Mutating a minibinder against a bacterial nucleotidyltransferase domain

The target is a bacterial polymerase beta nucleotidyltransferase domain-containing protein.

Target sequence: MKGSQAKILEKSRPQTSVLDYSREELVALLREKLAAHPDVVQAFLHGSVAGGRAGAWSDLDLIIVARTAEPFIERARAFFNILEIGIPADILVYTPDEFAAMRALTTGFWKGFRENHIQLV

Starting binder: MSDSSDSESEERFEILRAEQAIKQFSRFIFRLAREAGMSPNVVKKMLNAAYDFAKNFSPDEFYKIFRKLQ

Predicted complex (target, then binder):
Amino acid sequence: MKGSQAKILEKSRPQTSVLDYSREELVALLREKLAAHPDVVQAFLHGSVAGGRAGAWSDLDLIIVARTAEPFIERARAFFNILEIGIPADILVYTPDEFAAMRALTTGFWKGFRENHIQLV
Amino acid sequence: MSDSSDSESEERFEILRAEQAIKQFSRFIFRLAREAGMSPNVVKKMLNAAYDFAKNFSPDEFYKIFRKLQ
């Protein structure tokens, strides 16, 4: 039983893990947290979770595209409600113009993003 | 590339540098929180405090501080 196994495995893994959820459940949780943010234009889950390679200790990798006047260093803090899910989240926030420029880059990160992501917003 | 383009490239580079420093700092905090069994609410408080501290520094200054934590 998933509940029993999760309690037994808590000693060898985090209390809340990406593996406790189906991909559909994670998407729904993330959409719920993002709904609190009307400034968001697009949002994506990417990385190992989106690619089906997640382990028990995997972080959520998120790219958020939002209309904001905040300096880059301040932007992720507005989205810390996402951490209430109980899974660590790497949050990157770009303006629409920045995202358009960055997603065209040929670096391994942006190549990987283009090849595999799940759109949340 | 124009001078305008060069200025935009430098600004973008500074953003990427700050982004990398913040990501590494966040990952360090998450690692510490997992090892200590901290609740998500405590983790949020720690990250907010770290960001409050960090915003008083330029990206270069913040990187130097973060480097010392490694």

All structures and binding changes here are computed predictions, with nothing measured at the bench.

1. I15F/I22L/D52Q reduces predicted binding relative to the starting binder, our first template. On binder helix 1, Ile15 and Ile22 rest against target Phe72 and Ile73 respectively, while Asp52 on helix 2 pairs with target Arg77. Glutamine gives up that charge pairing, a plausible cost, but the mutant has no reliable placement to inspect.

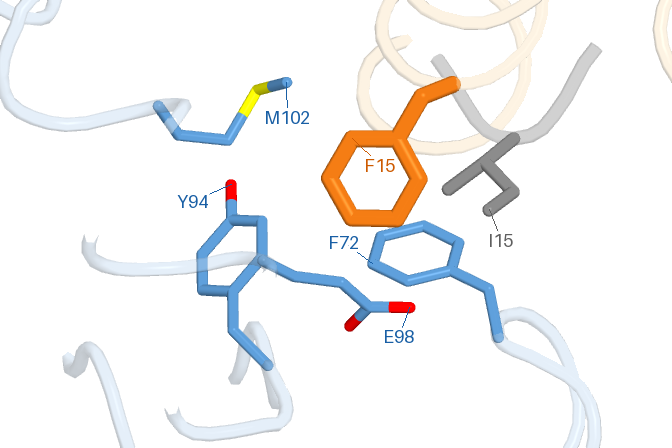
I15F beside target Phe72 and Tyr94, with the old side chain gray, the new one orange and target residues blue. In every panel, a dashed line is a polar contact in that particular model; only those that persist from model to model count as bonds in the text.

2. With E19Y/F30Y/K44Y, predicted binding drops, and the binding mode is uncertain. In the template, Glu19 on helix 1 lies against target Phe72 and Leu92 and hydrogen-bonds to target Tyr94. Binder Phe30 covers target Leu83, Pro88 and Ala89, and Lys44 on helix 2 forms a salt bridge with target Glu84. The tyrosines may be too bulky for these sites.

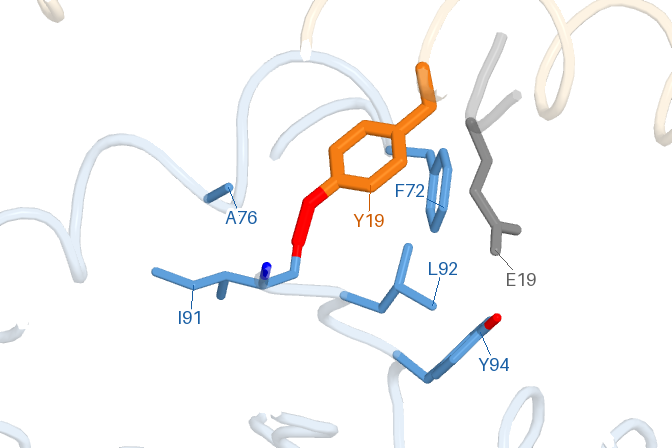
E19Y with target Phe72, Leu92 and Tyr94.

3. Predicted binding is reduced for I15F/L16D/I22V/Y51D, which finds no convincing fit. Binder Leu16 normally touches target Met102, and Tyr51 on helix 2 spreads across target Ile73, Arg77 and Phe80. Aspartate cannot replace that broad aromatic surface, which may matter, though three other mutations come with it.

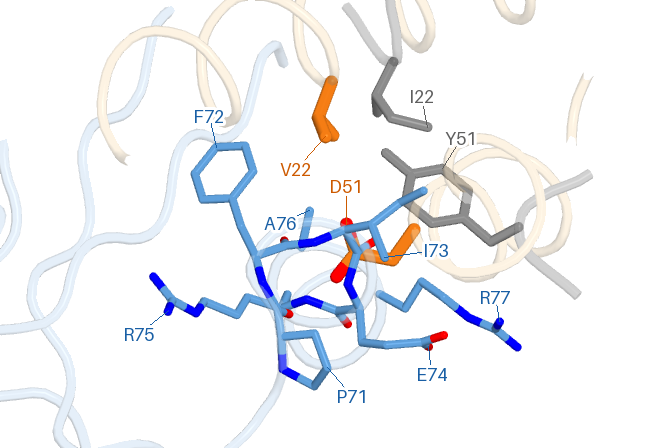
Y51D and I22V, overlaid on the template pose, near target Phe72, Ile73 and Arg77.

4. I22L/F30Y/K44A lowers predicted binding, leaving the pose unresolved. Alanine removes both the charge of binder Lys44 and the carbon chain that lies on target Phe80 and Leu83. Tyrosine at binder position 30 brings a hydroxyl to a largely nonpolar patch. Either could hurt.

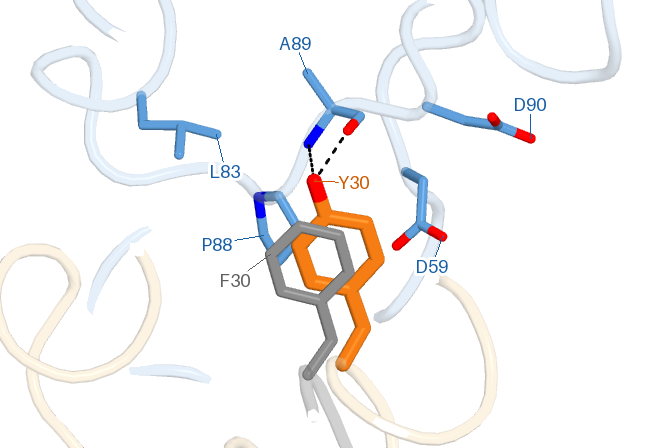
F30Y beside target Leu83, Pro88 and Ala89.

5. For R34L/N48V/Y51Q, predicted binding is reduced, with no dependable geometry. Arg34, late in binder helix 1, touches target Trp57 and Pro88, hydrogen-bonds to the Trp57 backbone and pairs with target Asp59. Leucine can make neither polar interaction. Binder Asn48 and Tyr51 both lie on target Phe80, so helix 2 may lose grip too.

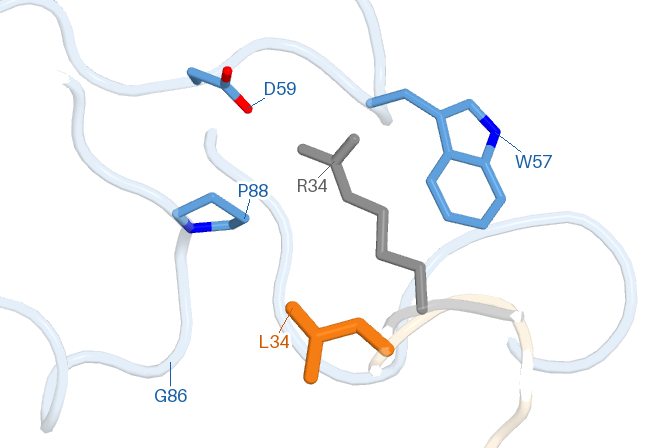
R34L on the template pose, with target Trp57, Asp59 and Pro88.

6. R12Q/I15A/I22Q/K23N weakens predicted binding. These helix 1 residues of the binder originally meet target Met102, Phe72, Ile73 and Leu92, in that order. Smaller or more polar replacements probably cover this hydrophobic surface poorly, although the mutant's placement is too uncertain to tell.

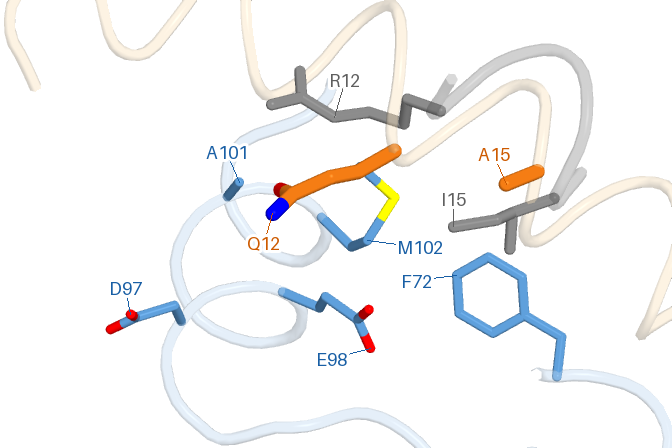
R12Q and I15A near target Phe72 and Met102.

7. R12V/I15L/K44I improves predicted binding and becomes the template. Binder Val12 meets target Leu105 where the arginine met Met102, and binder Leu15 reaches Met102 while keeping target Phe72. Binder Ile44 stays on target Phe80 and Leu83 without the Glu84 salt bridge. Nearby, binder Pro40 picks up target Glu84, and binder Asn48 gains a hydrogen bond to target Arg77. Better hydrophobic matching is a reasonable explanation, with the credit shared.

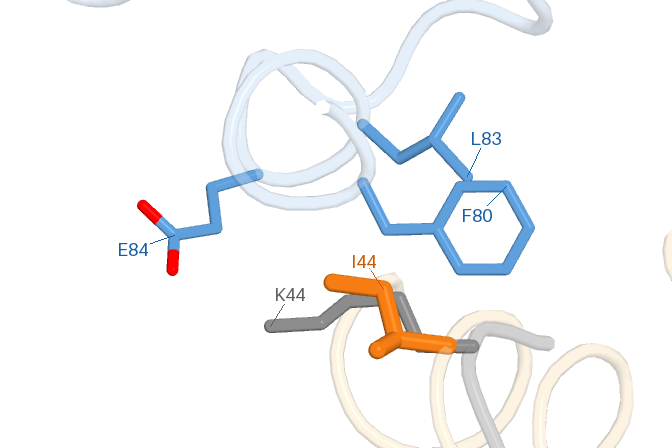
K44I beside target Phe80, Leu83 and Glu84.

8. Predicted binding falls sharply with I22L/F30L/R34E, and no clear pose emerges. Leucine offers less surface than binder Phe30 to target Leu83 and Pro88. Glutamate at binder position 34 would face target Asp59, potentially turning attraction into repulsion.

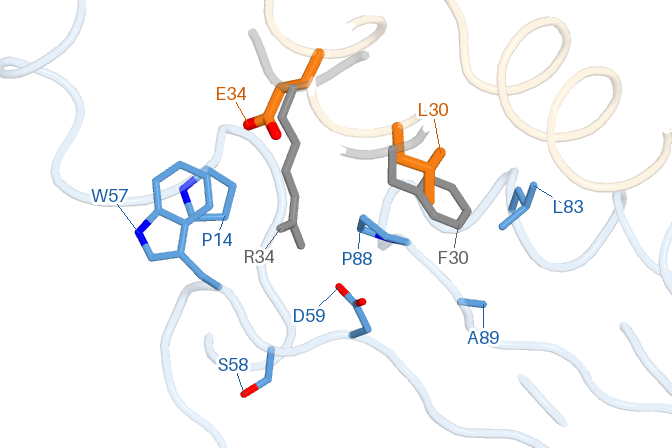
R34E and F30L, overlaid on the template pose, near target Trp57, Asp59 and Pro88.

9. L15M/P40D/N48T/F62L greatly reduces predicted binding, without a trustworthy complex. Binder Pro40, early in helix 2, sits against target Glu84, so aspartate could bring like charges together. Threonine may miss the hydrogen bonds from binder Asn48 to target Arg77. Binder Leu15 loses its branched shape, while Phe62 on helix 3 only grazed target Ile73 to begin with.

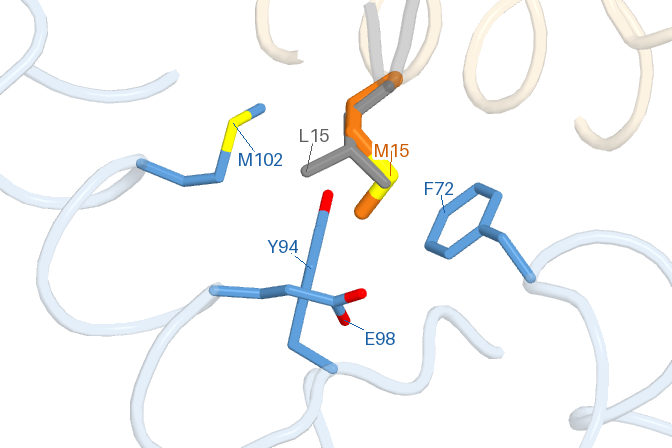
L15M among target Phe72, Tyr94 and Met102.

10. I44F/L47Q/Y51S/D52N leaves predicted binding much reduced and the orientation unclear. Binder Ile44, Leu47 and Tyr51 all contact target Phe80 from helix 2. Making two of them polar, while neutralizing the aspartate paired with target Arg77, probably undermines this whole face.

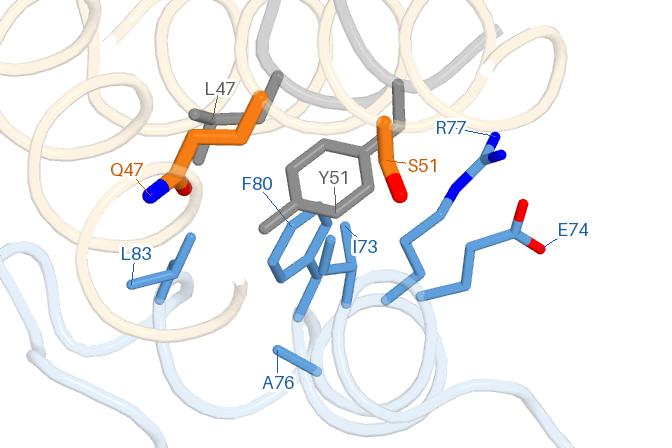
Y51S and L47Q on the template pose, with target Ile73, Arg77 and Phe80.

11. E19I/I22F/R34A/L47M brings a large reduction in predicted binding, with no credible docking. Branched isoleucine and aromatic phenylalanine may crowd helix 1 near target Phe72. Alanine also strips away the reach of binder Arg34 toward target Trp57 and Asp59. The effect of methionine beside target Phe80 cannot be separated out.

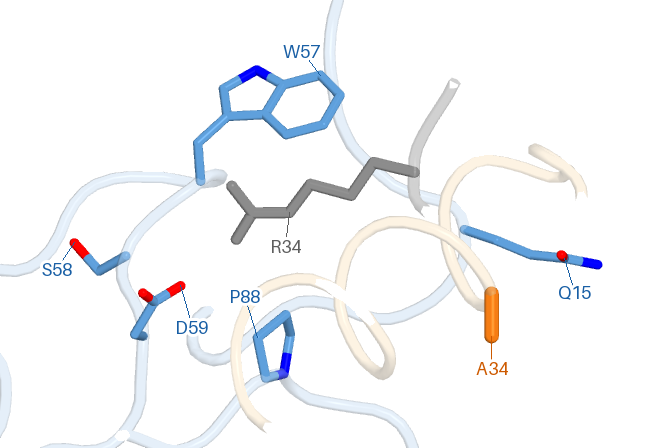
R34A, overlaid on the template pose, near target Trp57 and Asp59.

12. With F30W/N48L/D52E/F62Y, predicted binding is heavily reduced and the arrangement is in doubt. Tryptophan may overfill the site of binder Phe30 by target Pro88. Leucine cannot hydrogen-bond to target Arg77 as binder Asn48 does, and glutamate keeps the charge of binder Asp52 but changes its reach.

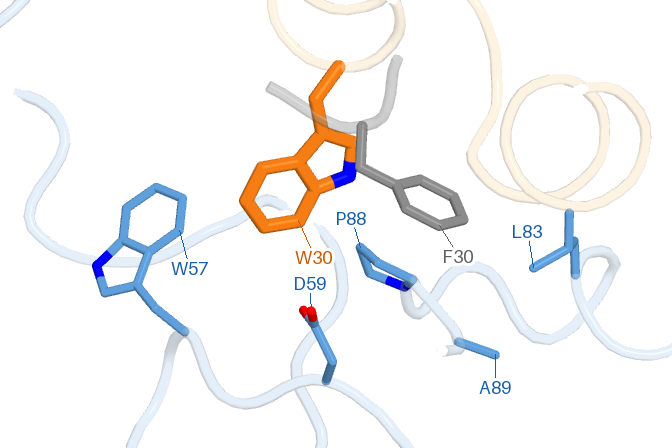
F30W on the template pose, beside target Leu83, Pro88 and Ala89.

13. Predicted binding is far lower for L15F/E19F/N48Q, which has no well-defined pose. Binder positions 15 and 19 are a helical turn apart and both touch target Phe72, so two new rings could crowd each other. Glutamine moves the amide of binder Asn48, perhaps out of register with target Arg77.

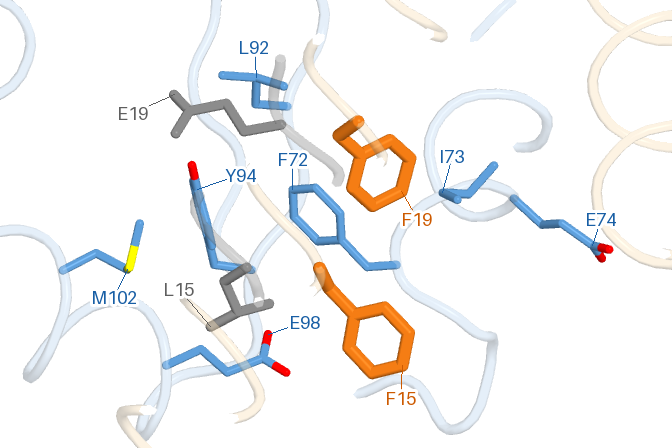
E19F and L15F, overlaid on the template pose, around target Phe72, Leu92 and Tyr94.

14. L15Y/L16R/I22Y/F30I strongly reduces predicted binding. Two tyrosines replace aliphatic binder residues at target Phe72, and arginine replaces the leucine on target Met102 and Leu105. Excess bulk along helix 1 is a possible cause, but there is no reliable structure to confirm it.

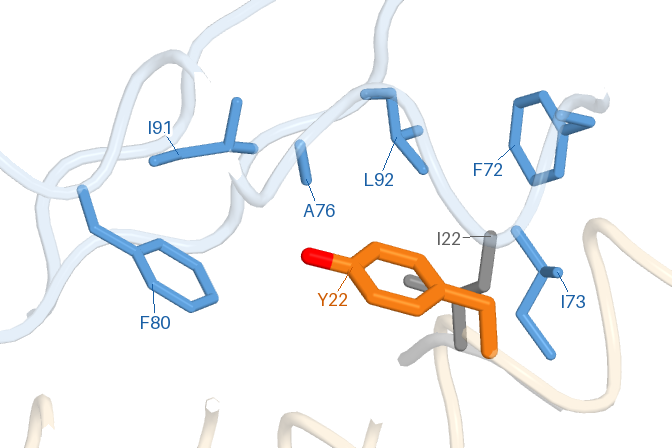
I22Y near target Phe72, Ile73 and Leu92.

15. I22M/K23L/F30I/P40H reduces predicted binding. Binder Met22 keeps target Phe72 and Ile73, and binder His40 stays by target Glu84. Binder Leu23 holds target Leu92 while trading Asp90 for Phe109. Binder Ile30, however, retains only target Pro88, losing Leu83 and Ala89. That reduced coverage is a likely contributor.

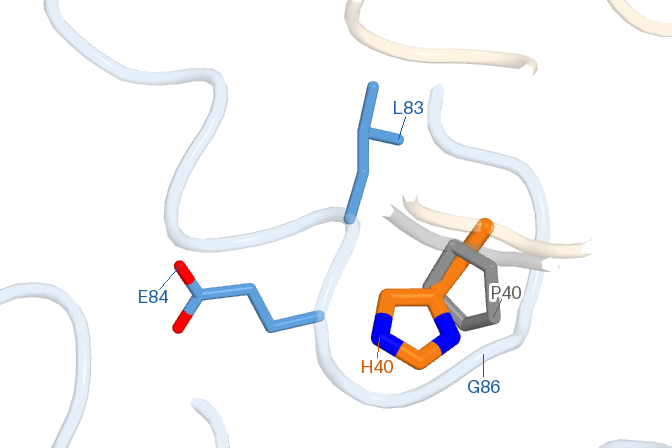
P40H beside target Leu83 and Glu84.

16. L16D/E19G/I22L/P40I greatly improves predicted binding, giving a new template. Binder Asp16 stays against target Met102 and Leu105 and adds a hydrogen bond to target Trp110. Binder Gly19 gives up the hydrogen bond to target Tyr94 and most of its packing. Binder Leu22 shifts from target Phe72 and Ile73 to Leu92, and binder Ile40 meets target Leu83 and Gly86 instead of Glu84.

Removing the side chain at 19 may let helix 1 settle closer, since binder Val12, Phe13 and Leu15 gain target Ala101, Leu105 and Tyr94, respectively. The gain comes even though binder Arg34 loses its polar contacts and binder Ile44 leaves target Phe80. L16D and I22L both appeared in losing mutants, so a group's result says little about each member.

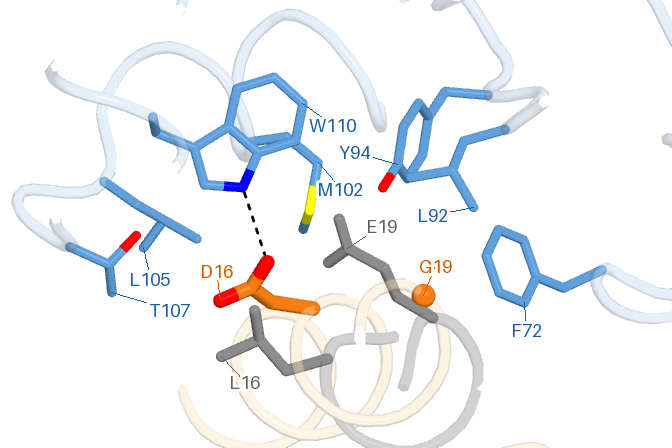
E19G and L16D with target Phe72, Tyr94, Leu105 and Trp110.

17. Predicted binding drops steeply with L15I/Y51Q/D52S. Binder Ile15 keeps the same neighbors as leucine, which points toward helix 2. There, binder Gln51 hydrogen-bonds to the backbone of target Arg77 but loses tyrosine's packing on target Ala76, Arg77 and Phe80. Binder Ser52 cannot keep the salt bridge to that arginine, and binder Asn48 loses its hydrogen bond to it as well.

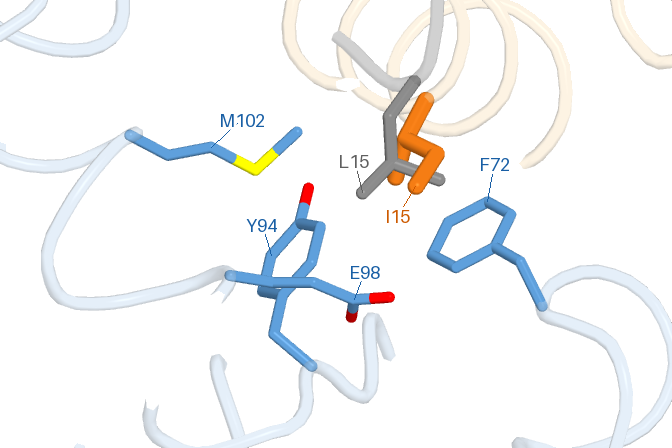
L15I among target Phe72, Tyr94, Glu98 and Met102.

18. E11R/A18Y/K23I/N41S improves predicted binding and is carried forward as the template. On helix 1, binder Tyr18 covers target Phe72 and Ile73, where alanine reached only Phe72. Binder Ile23 gives up lysine's salt bridges to target Asp61 and Asp90 but adds Leu92 to its packing on Asp90 and Phe109. Binder Ser26 gains a hydrogen bond to target Asp90, and binder Tyr51 and Lys55 now touch target Ile73. Binder positions 11 and 41 make no lasting contact before or after, so added packing seems the likelier explanation.

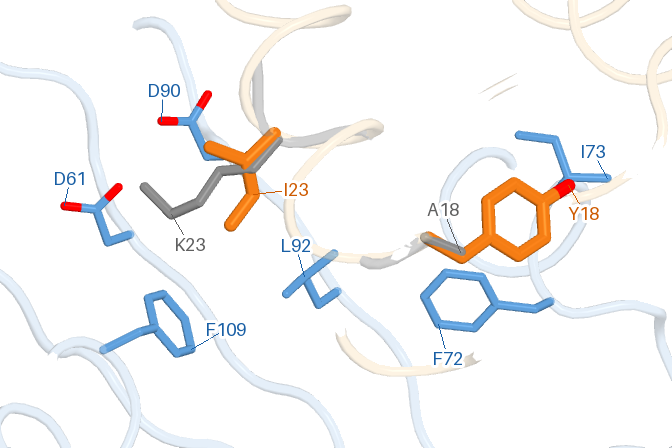
K23I and A18Y with target Phe72, Ile73, Asp90, Leu92 and Phe109.

19. L15R/I23L/K55D sharply reduces predicted binding, and the pose becomes unreliable. Arginine puts a charge where binder Leu15 nestles among target Phe72, Tyr94 and Met102, albeit near Glu98, and leucine reshapes the contact with target Leu92. On helix 2, aspartate could relieve the repulsion between binder Lys55 and target Arg77, but it would oppose target Glu74, the lysine's salt-bridge partner.

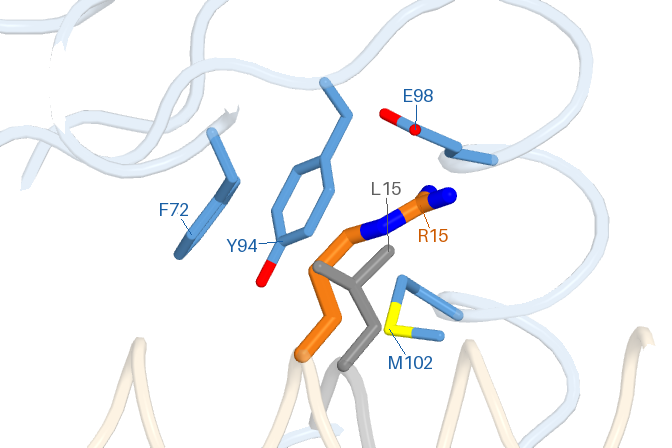
L15R on the template pose, near target Phe72, Tyr94, Glu98 and Met102.

The best design overall is mutant 18, with a confidently modelled interface and much better predicted binding than the start.

Final binder: MSDSSDSESERVFELDRYGQALIQFSRFIFRLAREAGMSISVVIKMLNAAYDFAKNFSPDEFYKIFRKLQ

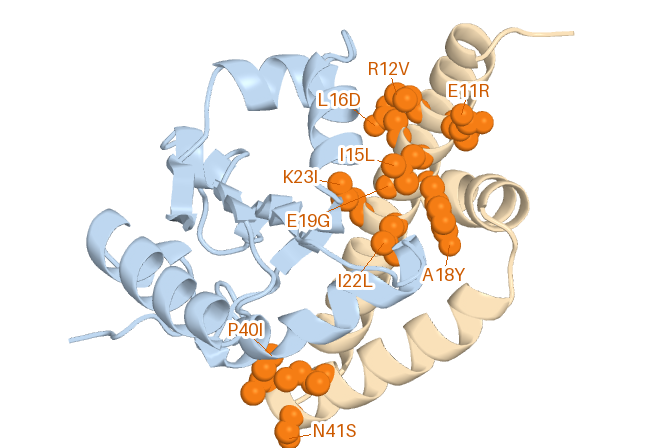
The final complex, with the target pale blue, the binder pale orange and side chains changed from the start as orange spheres.

So what does this target want? Since mutations came in groups, the preferences are inferences. On binder helix 1, the predictions favor aliphatic residues at 12, 15, 22 and 23, covering target Leu105, Met102, Phe72, Leu92 and Phe109. They also favor Tyr18 over target Phe72 and Ile73, glycine at 19, and Phe30 against target Leu83, Pro88 and Ala89. Polar support comes from binder Asp16 at target Trp110, and binder Ser26 and Arg27 at target Asp90. Binder Arg34 rests on target Trp57.

On helix 2, the predictions favor isoleucines at 40 and 44 against target Leu83, with binder Leu47 and Tyr51 on target Phe80. Binder Asn48 and Asp52 hold target Arg77, and binder Lys55 pairs with target Glu74.

They argue against aromatic or charged residues at binder position 15, bulky hydrophobic ones at 19, and acids facing target Asp59, Glu74 or Glu84. Every mutant replacing binder Phe30, Arg34, Asn48, Tyr51 or Asp52 has reduced predicted binding, so those are best left in place.